# Sequence variants of a minibinder against an SRPBCC domain-containing protein

The target was an SRPBCC domain-containing protein from Pseudomonadota.

Target sequence: METIDIHHDLNAPAETVWAFLENYADIQAWWPKDGPVDIDRVEIEGEGVGLIRHIYNHGMPNAVSEQLDYLDPANRTLKLSIVCDRPAGLLQYRATGKVTELNEDRCRLTYHSEFETEPGRVEEARGFLLAAYQLMFTGLEQAAQRQLA

Starting minibinder sequence: KATFFEVFAILPPDDGEKFYPMLLYGHKELGLSYKEVLQIIYDAYKNGDEESKKIVEEMREEARKQ

Co-folded model of the target and the binder:
């Protein structure tokens, strides 16, 4: 069992950042537009808790499919898992994302993930996940700033 | 033109965690587009391009300081 604990302090109100994350089906509302990874399309399966977003990244043959496992708006917490095809040697992946208020204009996004990998692919999987988290932090801050402007 | 995932797939095992910092350095500090940075890394590791290798080593060194 491998883990990643990571956080980022965003220059945006907690409620603004949470609204983007809570709208699970619409990752393209906040994914970075001028970053190193483009999303070609997103296909949605289901609705509410249990819904799966099938994310087709440019240059990947298969979607990264993320199931919403838990949603708690009162505590600005969600949980997700990767299902179907698993990238970068991942076998199991679960994550908890939480937004906490720092002040009226700033918040902290914290991610705790637990994952297993194919033998010898822990560093590959960790690199994949860290890149995804950094893109998420960048995108959420950009999207929140655009909305506040 | 090499994509993020095509480049990621050919990285040495030790460079996985450095990949995003390397991209960020090339983009922010060297003034290159992300597509240019991805292609430089691809040319260095896949094609053995000597000029690209020099730039990648700079990126790796700066990523290590993070």
């Amino acid at each position: 069992m491998e883990t990643i604990d990571i956080h980022h302090d965003l220059n945006a109100p907690a409620e603004t950042v949470w609204a983007f994350l809570e709208n699970y089906a619409d990752i393209q509302a906040w994914w970075p537009k001028d970053g190193p990874v483009d999303i070609d399309r997103v296909e949605i399966e289901g609705e509410g808790v249990g819904l799966i977003r099938h994310i087709y990244n440019h240059g990947m043959p298969n979607a990264v499919s993320e199931q919403l496992d838990y949603l708690d708006p009162a505590n600005r917490t969600l949980k997700l898992s990767i299902v179907c095809d698993r990238p970068a040697g991942l076998l199991q992946y679960r994550a908890t994302g939480k937004v906490t208020e720092l002040n009226e204009d700033r918040c902290r996004l914290t991610y705790h993930s637990e994952f297993e990998t194919e033998p010898g692919r822990v560093e590959e999987a960790r690199g994949f996940l860290l890149a995804a988290y950094q893109l998420m932090f960048t995108g959420l801050e950009q999207a929140a700033q655009r909305q506040l402007a | 033109k090499a994509t993020f995932f095509e480049v990621f797939a050919i990285l040495p095992p030790d460079d996985g965690e450095k990949f995003y910092p390397m991209l960020l350095y090339g983009h922010k500090e060297l003034g290159l587009s992300y597509k240019e940075v991805l292609q430089i890394i691809y040319d260095a590791y896949k094609n053995g391009d000597e000029e690209s290798k020099k730039i990648v080593e700079e990126m790796r060194e700066e990523a290590r300081k993070q």

All structures and binding effects described here were computed, and would have to be confirmed by experiment.

## 1. Phe5 to Asp

In the binder's first helix, Phe5, which lay against target Val37, Asn57, Met60 and Phe128, was mutated to Asp. Predicted binding was far weaker, and the starting design remained the parent sequence. The complex could not be modelled with confidence, but a short, charged side chain was probably a poor substitute for a ring in this largely nonpolar patch.

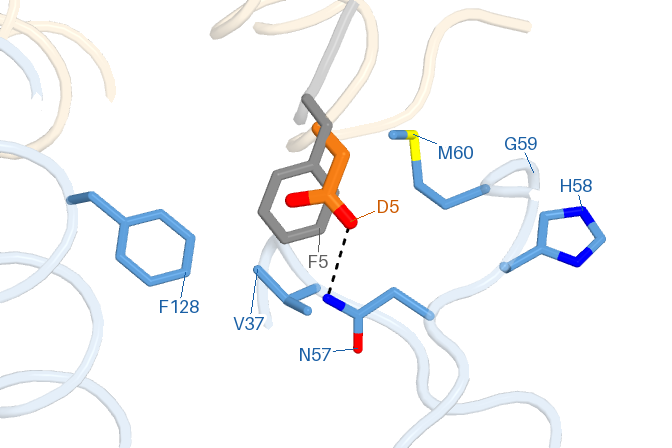
Binder Phe5 (gray) to Asp (orange), with target residues including Val37, Asn57, Met60 and Phe128 in blue. In every panel, a dashed line is a polar contact in that particular model; a bond that most other predictions lack is treated as absent in the text.

## 2. Tyr34 to Trp

Binder Tyr34, in the third helix, rested on Gly35 and Pro36 of a target loop and was replaced by Trp. This design was predicted to bind more tightly and became the parent sequence. Trp kept both contacts, reached target Asp34 and formed a hydrogen bond to its backbone. The broader ring and the added bond plausibly both contributed.

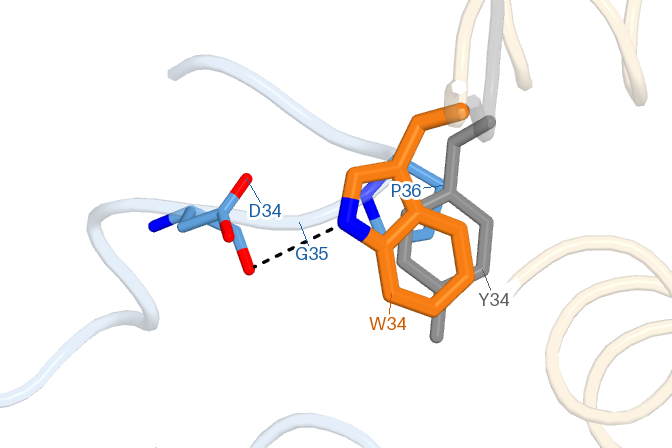
Binder Tyr34 to Trp beside target Asp34, Gly35 and Pro36.

## 3. Pro13 to Lys

Pro13, in the binder's second helix, only grazed target Glu123 and was mutated to Lys. Predicted binding was essentially unchanged, and the mutation was not retained. Lys brushed target Gly120 and Glu123, apparently without forming a useful charge pair.

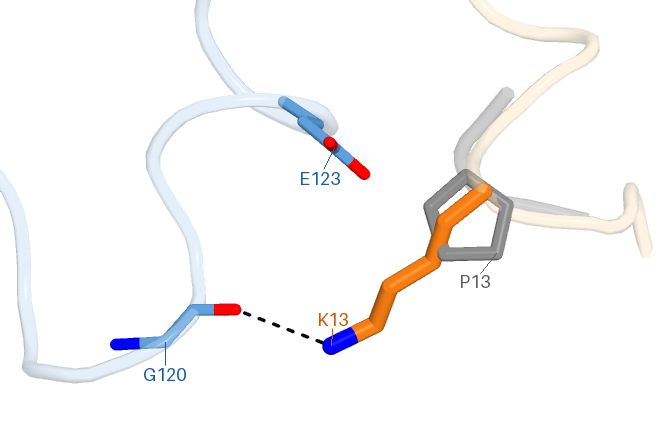
Binder Pro13 to Lys near target Gly120 and Glu123.

## 4. Pro13 to Arg

The same proline, at the fringe of target Glu123, was next changed to Arg. The mutation was predicted to be harmless but brought no gain, so Pro13 stayed. Arg also made only marginal contact with Glu123, suggesting that a nearby opposite charge was not enough to secure an interaction.

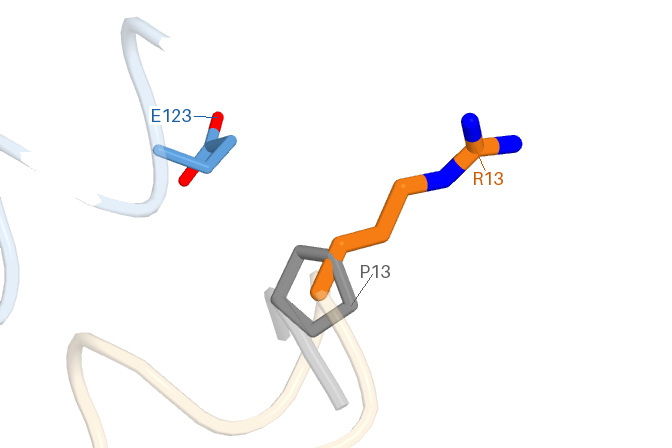
Binder Pro13 to Arg near target Glu123.

## 5. Trp34 to Leu

Leu replaced binder Trp34, which covered target Asp34, Gly35 and Pro36 and bonded to the Asp34 backbone. The design was predicted to bind much more weakly than the parent sequence and was discarded. Leu touched only Pro36, and its side chain could not form a hydrogen bond. A new salt bridge between binder Lys35 and target Asp38 evidently did not offset the reduced hold on the loop.

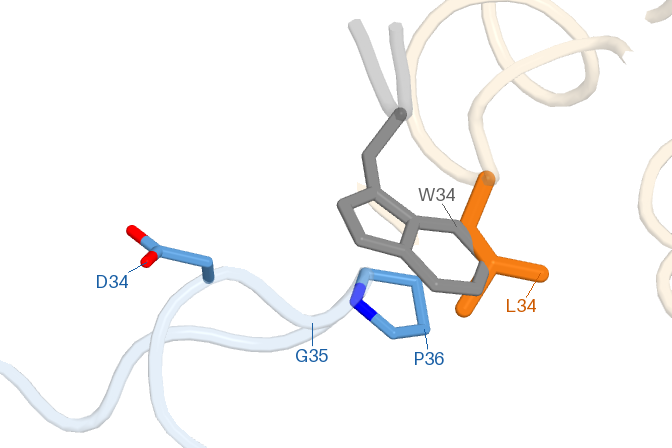
Binder Trp34 to Leu with target Asp34, Gly35 and Pro36.

## 6. Pro21 to Thr

Binder Pro21, a second-helix residue without persistent target contact, was mutated to Thr. Predicted binding remained about the same, and the parent sequence was kept. Thr likewise did not engage the target. Binder Phe4 lost its contact with target Ala131, seemingly at little cost.

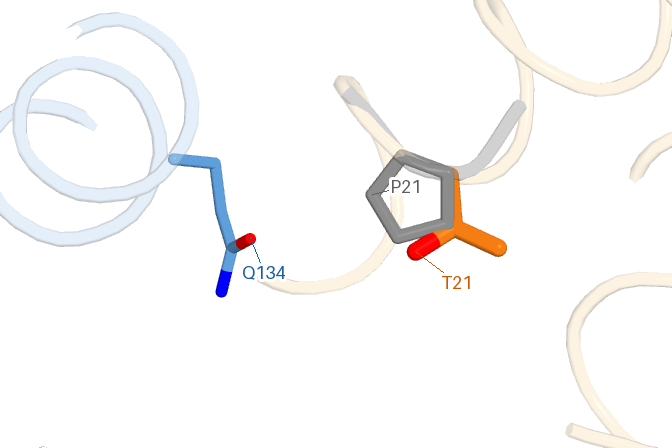
Binder Pro21 to Thr, shown with target Gln134.

## 7. Phe5 to Asn

Asn was substituted for binder Phe5, the ring seated among target Val37, Asn57, Met60 and Phe128. The mutation was predicted to be harmful and was dropped. Asn retained only the Met60 contact, and binder Phe4 no longer reached target Ala131. Since neutral Asn and charged Asp both impaired predicted binding, lost hydrophobic packing was the likely common cause, with charge perhaps adding a further penalty.

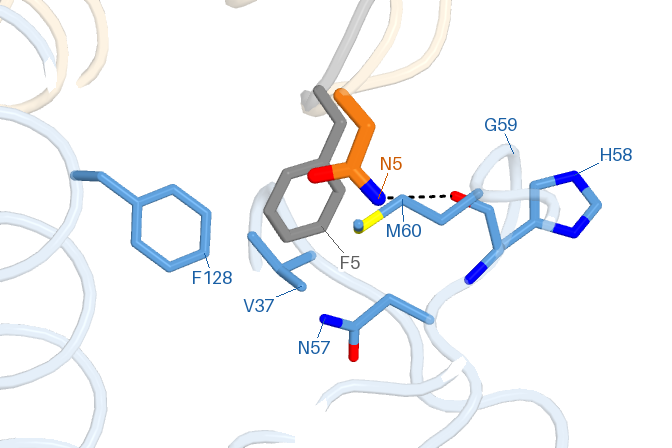
Binder Phe5 to Asn, with target residues including Val37, Asn57, Met60 and Phe128.

## 8. Leu23 to Tyr

Leu23, in the binder's second helix, pressed against target Pro36 and was changed to Tyr. Predicted binding weakened sharply, so Leu was retained. No reliable arrangement of the complex emerged. One possibility was that the longer, rigid side chain did not fit beside the target loop.

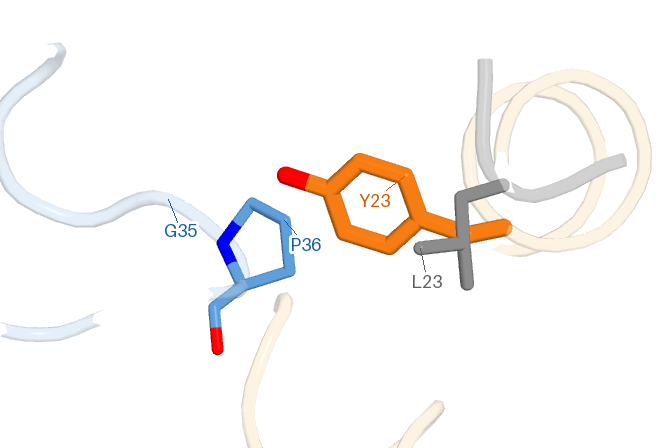
Binder Leu23 to Tyr beside target Gly35 and Pro36.

## 9. Thr3 to Tyr

Binder Thr3, in the loop preceding the first helix, touched target Gly59 and was mutated to Tyr. The predicted effect was neutral, and Thr was kept. Tyr contacted target His58 as well as Gly59, and binder Glu6 also reached Gly59. These additions may have been too superficial to matter.

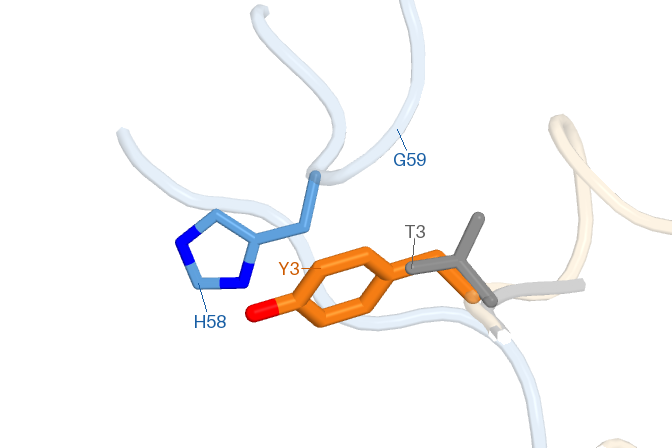
Binder Thr3 to Tyr with target His58 and Gly59.

## 10. Trp34 to His

Binder Trp34, spanning target Asp34 through Pro36, was exchanged for His. Predicted binding was weaker, leaving the parent sequence in place. His preserved the backbone hydrogen bond and the contacts with Gly35 and Pro36, but lost the packing against Asp34. The bond alone therefore seemed insufficient to explain the advantage of Trp, whose larger surface probably mattered.

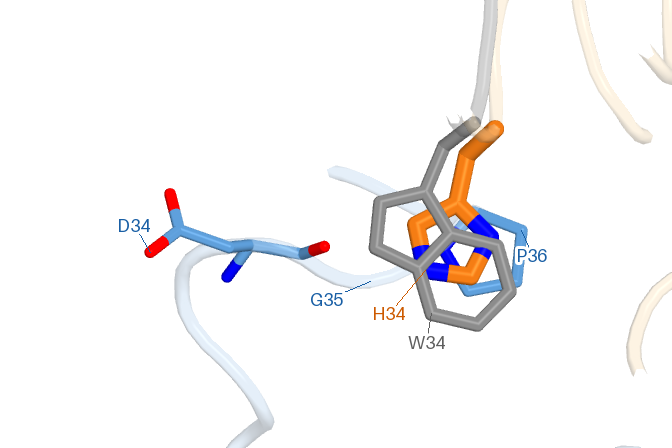
Binder Trp34 to His alongside target Asp34, Gly35 and Pro36.

## 11. Phe4 to Ala, Glu17 to Gln and Leu38 to Gly

This design combined one mutation in each of three binder helices: Phe4 to Ala, Glu17 to Gln and Leu38 to Gly. Phe4 had contacted target Pro36, Val37 and Ala131, Glu17 had lain against Leu130, and Leu38 had skimmed Pro36. The combination was predicted to be very harmful and was rejected. Its binding geometry was too uncertain to assign contacts. Removing the Phe ring or placing flexible Gly in a helix could each have contributed, but the three effects could not be separated.

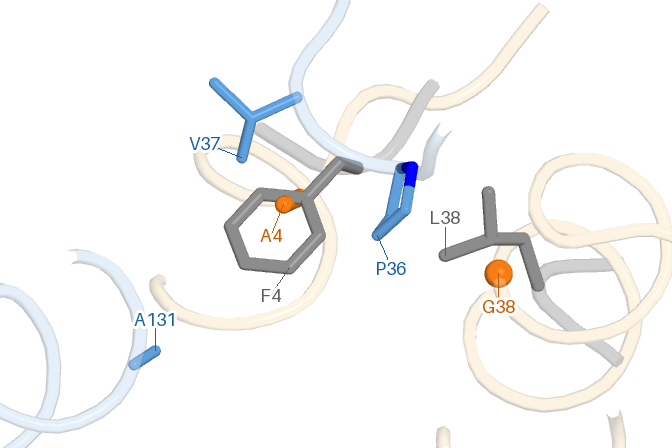
Binder Phe4 to Ala and Leu38 to Gly, with target Pro36, Val37 and Ala131.

## 12. Gly16 to Phe

Gly16, in the binder's second helix, made only glancing contact with target Gly127 and was mutated to Phe. Predicted binding was much stronger, and this design, which also carried Trp34, became the parent sequence. The ring lay against Glu123 and Glu124 on the target helix. It probably filled space that Gly had left empty, using the nonpolar methylene groups that even charged glutamates offer.

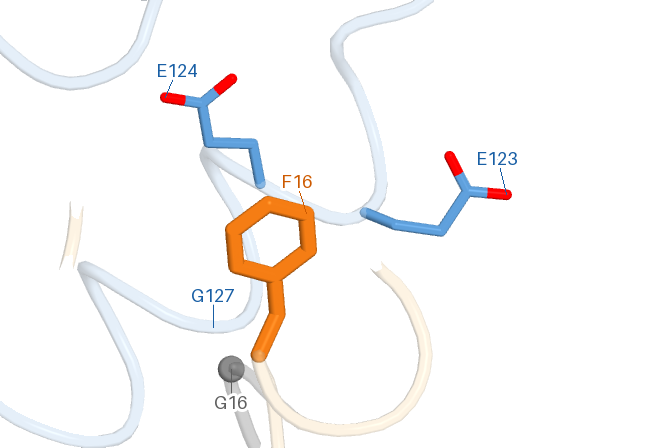
Binder Gly16 to Phe with target Glu123, Glu124 and Gly127.

## 13. Lys1 to Gln, Glu17 to Val and Lys18 to Ile

Lys1 to Gln, at the binder's amino terminus, was combined with Glu17 to Val and Lys18 to Ile in the second helix. Glu17 had contacted target Arg126 and Leu130, whereas neither lysine had a lasting partner on the target. The design was predicted to bind more tightly, and all three mutations entered the parent sequence. Val17 touched the same two residues, while Gln1 and Ile18 made no consistent contact. Val may have better suited Leu130 and the aliphatic stem of Arg126, although no mutation was tested alone and the unchanged contacts did not explain the gain.

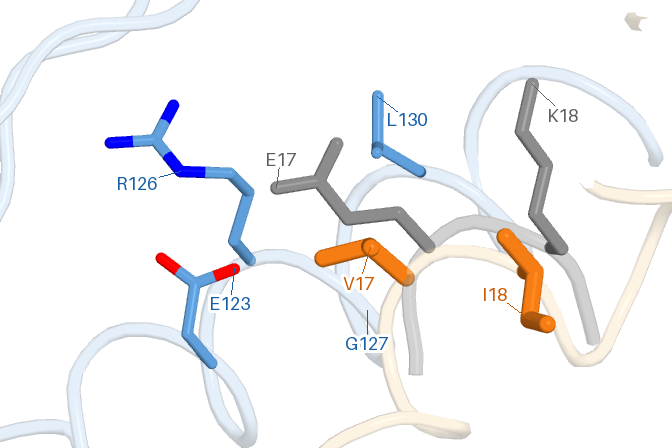
Binder Glu17 to Val and Lys18 to Ile, with target Glu123, Arg126, Gly127 and Leu130.

## 14. Phe4 to Val

Binder Phe4 bridged Pro36 and Val37 in the target loop and Ala131 in the target helix, and was changed to Val. The design was predicted to bind more weakly and was set aside. Val reached only Val37, and binder Thr3 lost contact with target Gly59. Although hydrophobic, Val was apparently too short to span the site.

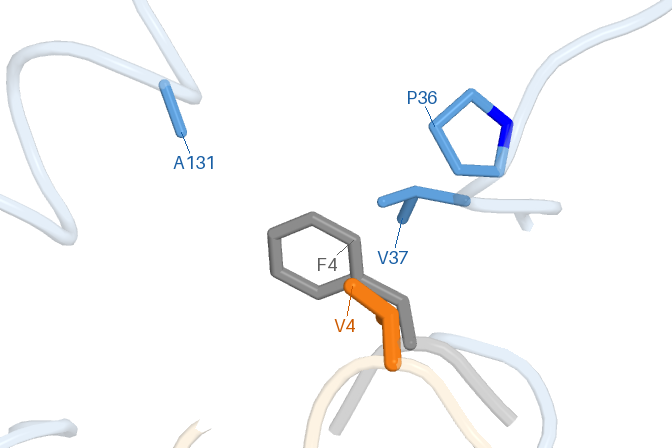
Binder Phe4 to Val with target Pro36, Val37 and Ala131.

## 15. Ala9 to Arg

Ala9, in the binder's first helix, had no sustained target contact and was mutated to Arg. There was no appreciable change in predicted binding, and Ala was kept. Arg found no stable partner either, and presumably remained exposed to solvent.

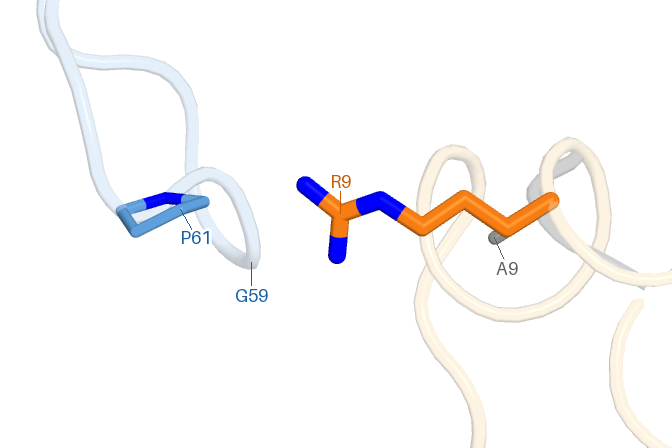
Binder Ala9 to Arg, shown with target Gly59 and Pro61.

## 16. Phe4 to Asn

Asn replaced binder Phe4, again removing the ring from target Pro36, Val37 and Ala131. Predicted binding was far weaker, and the mutation was not adopted. Like Val, Asn contacted only Val37. Its larger penalty may have reflected the cost of placing a polar amide in nonpolar surroundings.

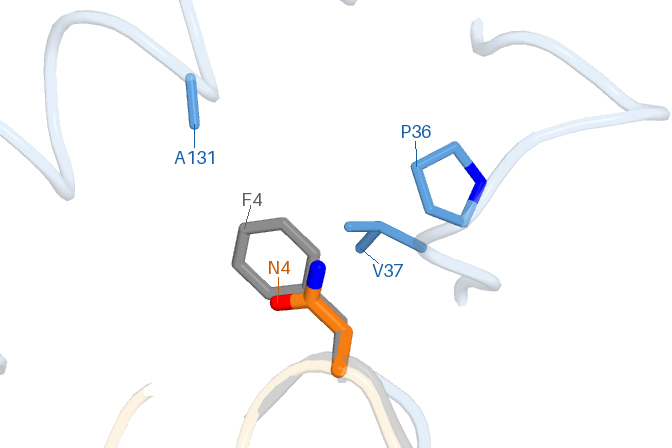
Binder Phe4 to Asn beside target Pro36, Val37 and Ala131.

## The best design and the preferences of the target

The best sequence was design 13, which carried Lys1 to Gln, Gly16 to Phe, Glu17 to Val, Lys18 to Ile and Tyr34 to Trp. It was predicted to bind far more tightly than the starting design, and its interface was modelled with confidence.

Final sequence: QATFFEVFAILPPDDFVIFYPMLLYGHKELGLSWKEVLQIIYDAYKNGDEESKKIVEEMREEARKQ

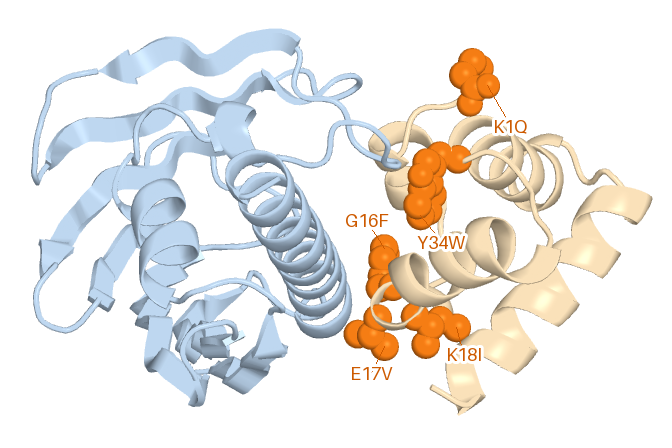
The final complex, with the target in pale blue, the binder in pale orange and side chains that differ from the start as orange spheres.

The predictions favored large aromatic side chains at four binder positions. Phe4 spanned target Pro36, Val37 and Ala131, and Phe5 occupied the patch formed by Val37, Asn57, Met60 and Phe128. Phe16 covered target Glu123 and Glu124. Trp34 combined broad packing on the target loop with a backbone hydrogen bond, and was preferred to Tyr, His and Leu.

Around these residues, the predictions favored Leu over Tyr at binder position 23, beside target Pro36, which binder Leu38 also touched. Val17 was favored only as part of a triple mutation. Binder Phe8 lay against target Glu124, Gly127 and Phe128, and binder Tyr20 against Ala131, Gln134 and Leu135, but neither was varied, so their requirements remained untested.

The changes to avoid, according to the predictions, were smaller or polar residues at binder positions 4 and 5, smaller side chains at 34 and a bulky Tyr at 23. The substitutions tried at the peripheral positions 3, 9, 13 and 21, including added positive charges, offered no predicted benefit.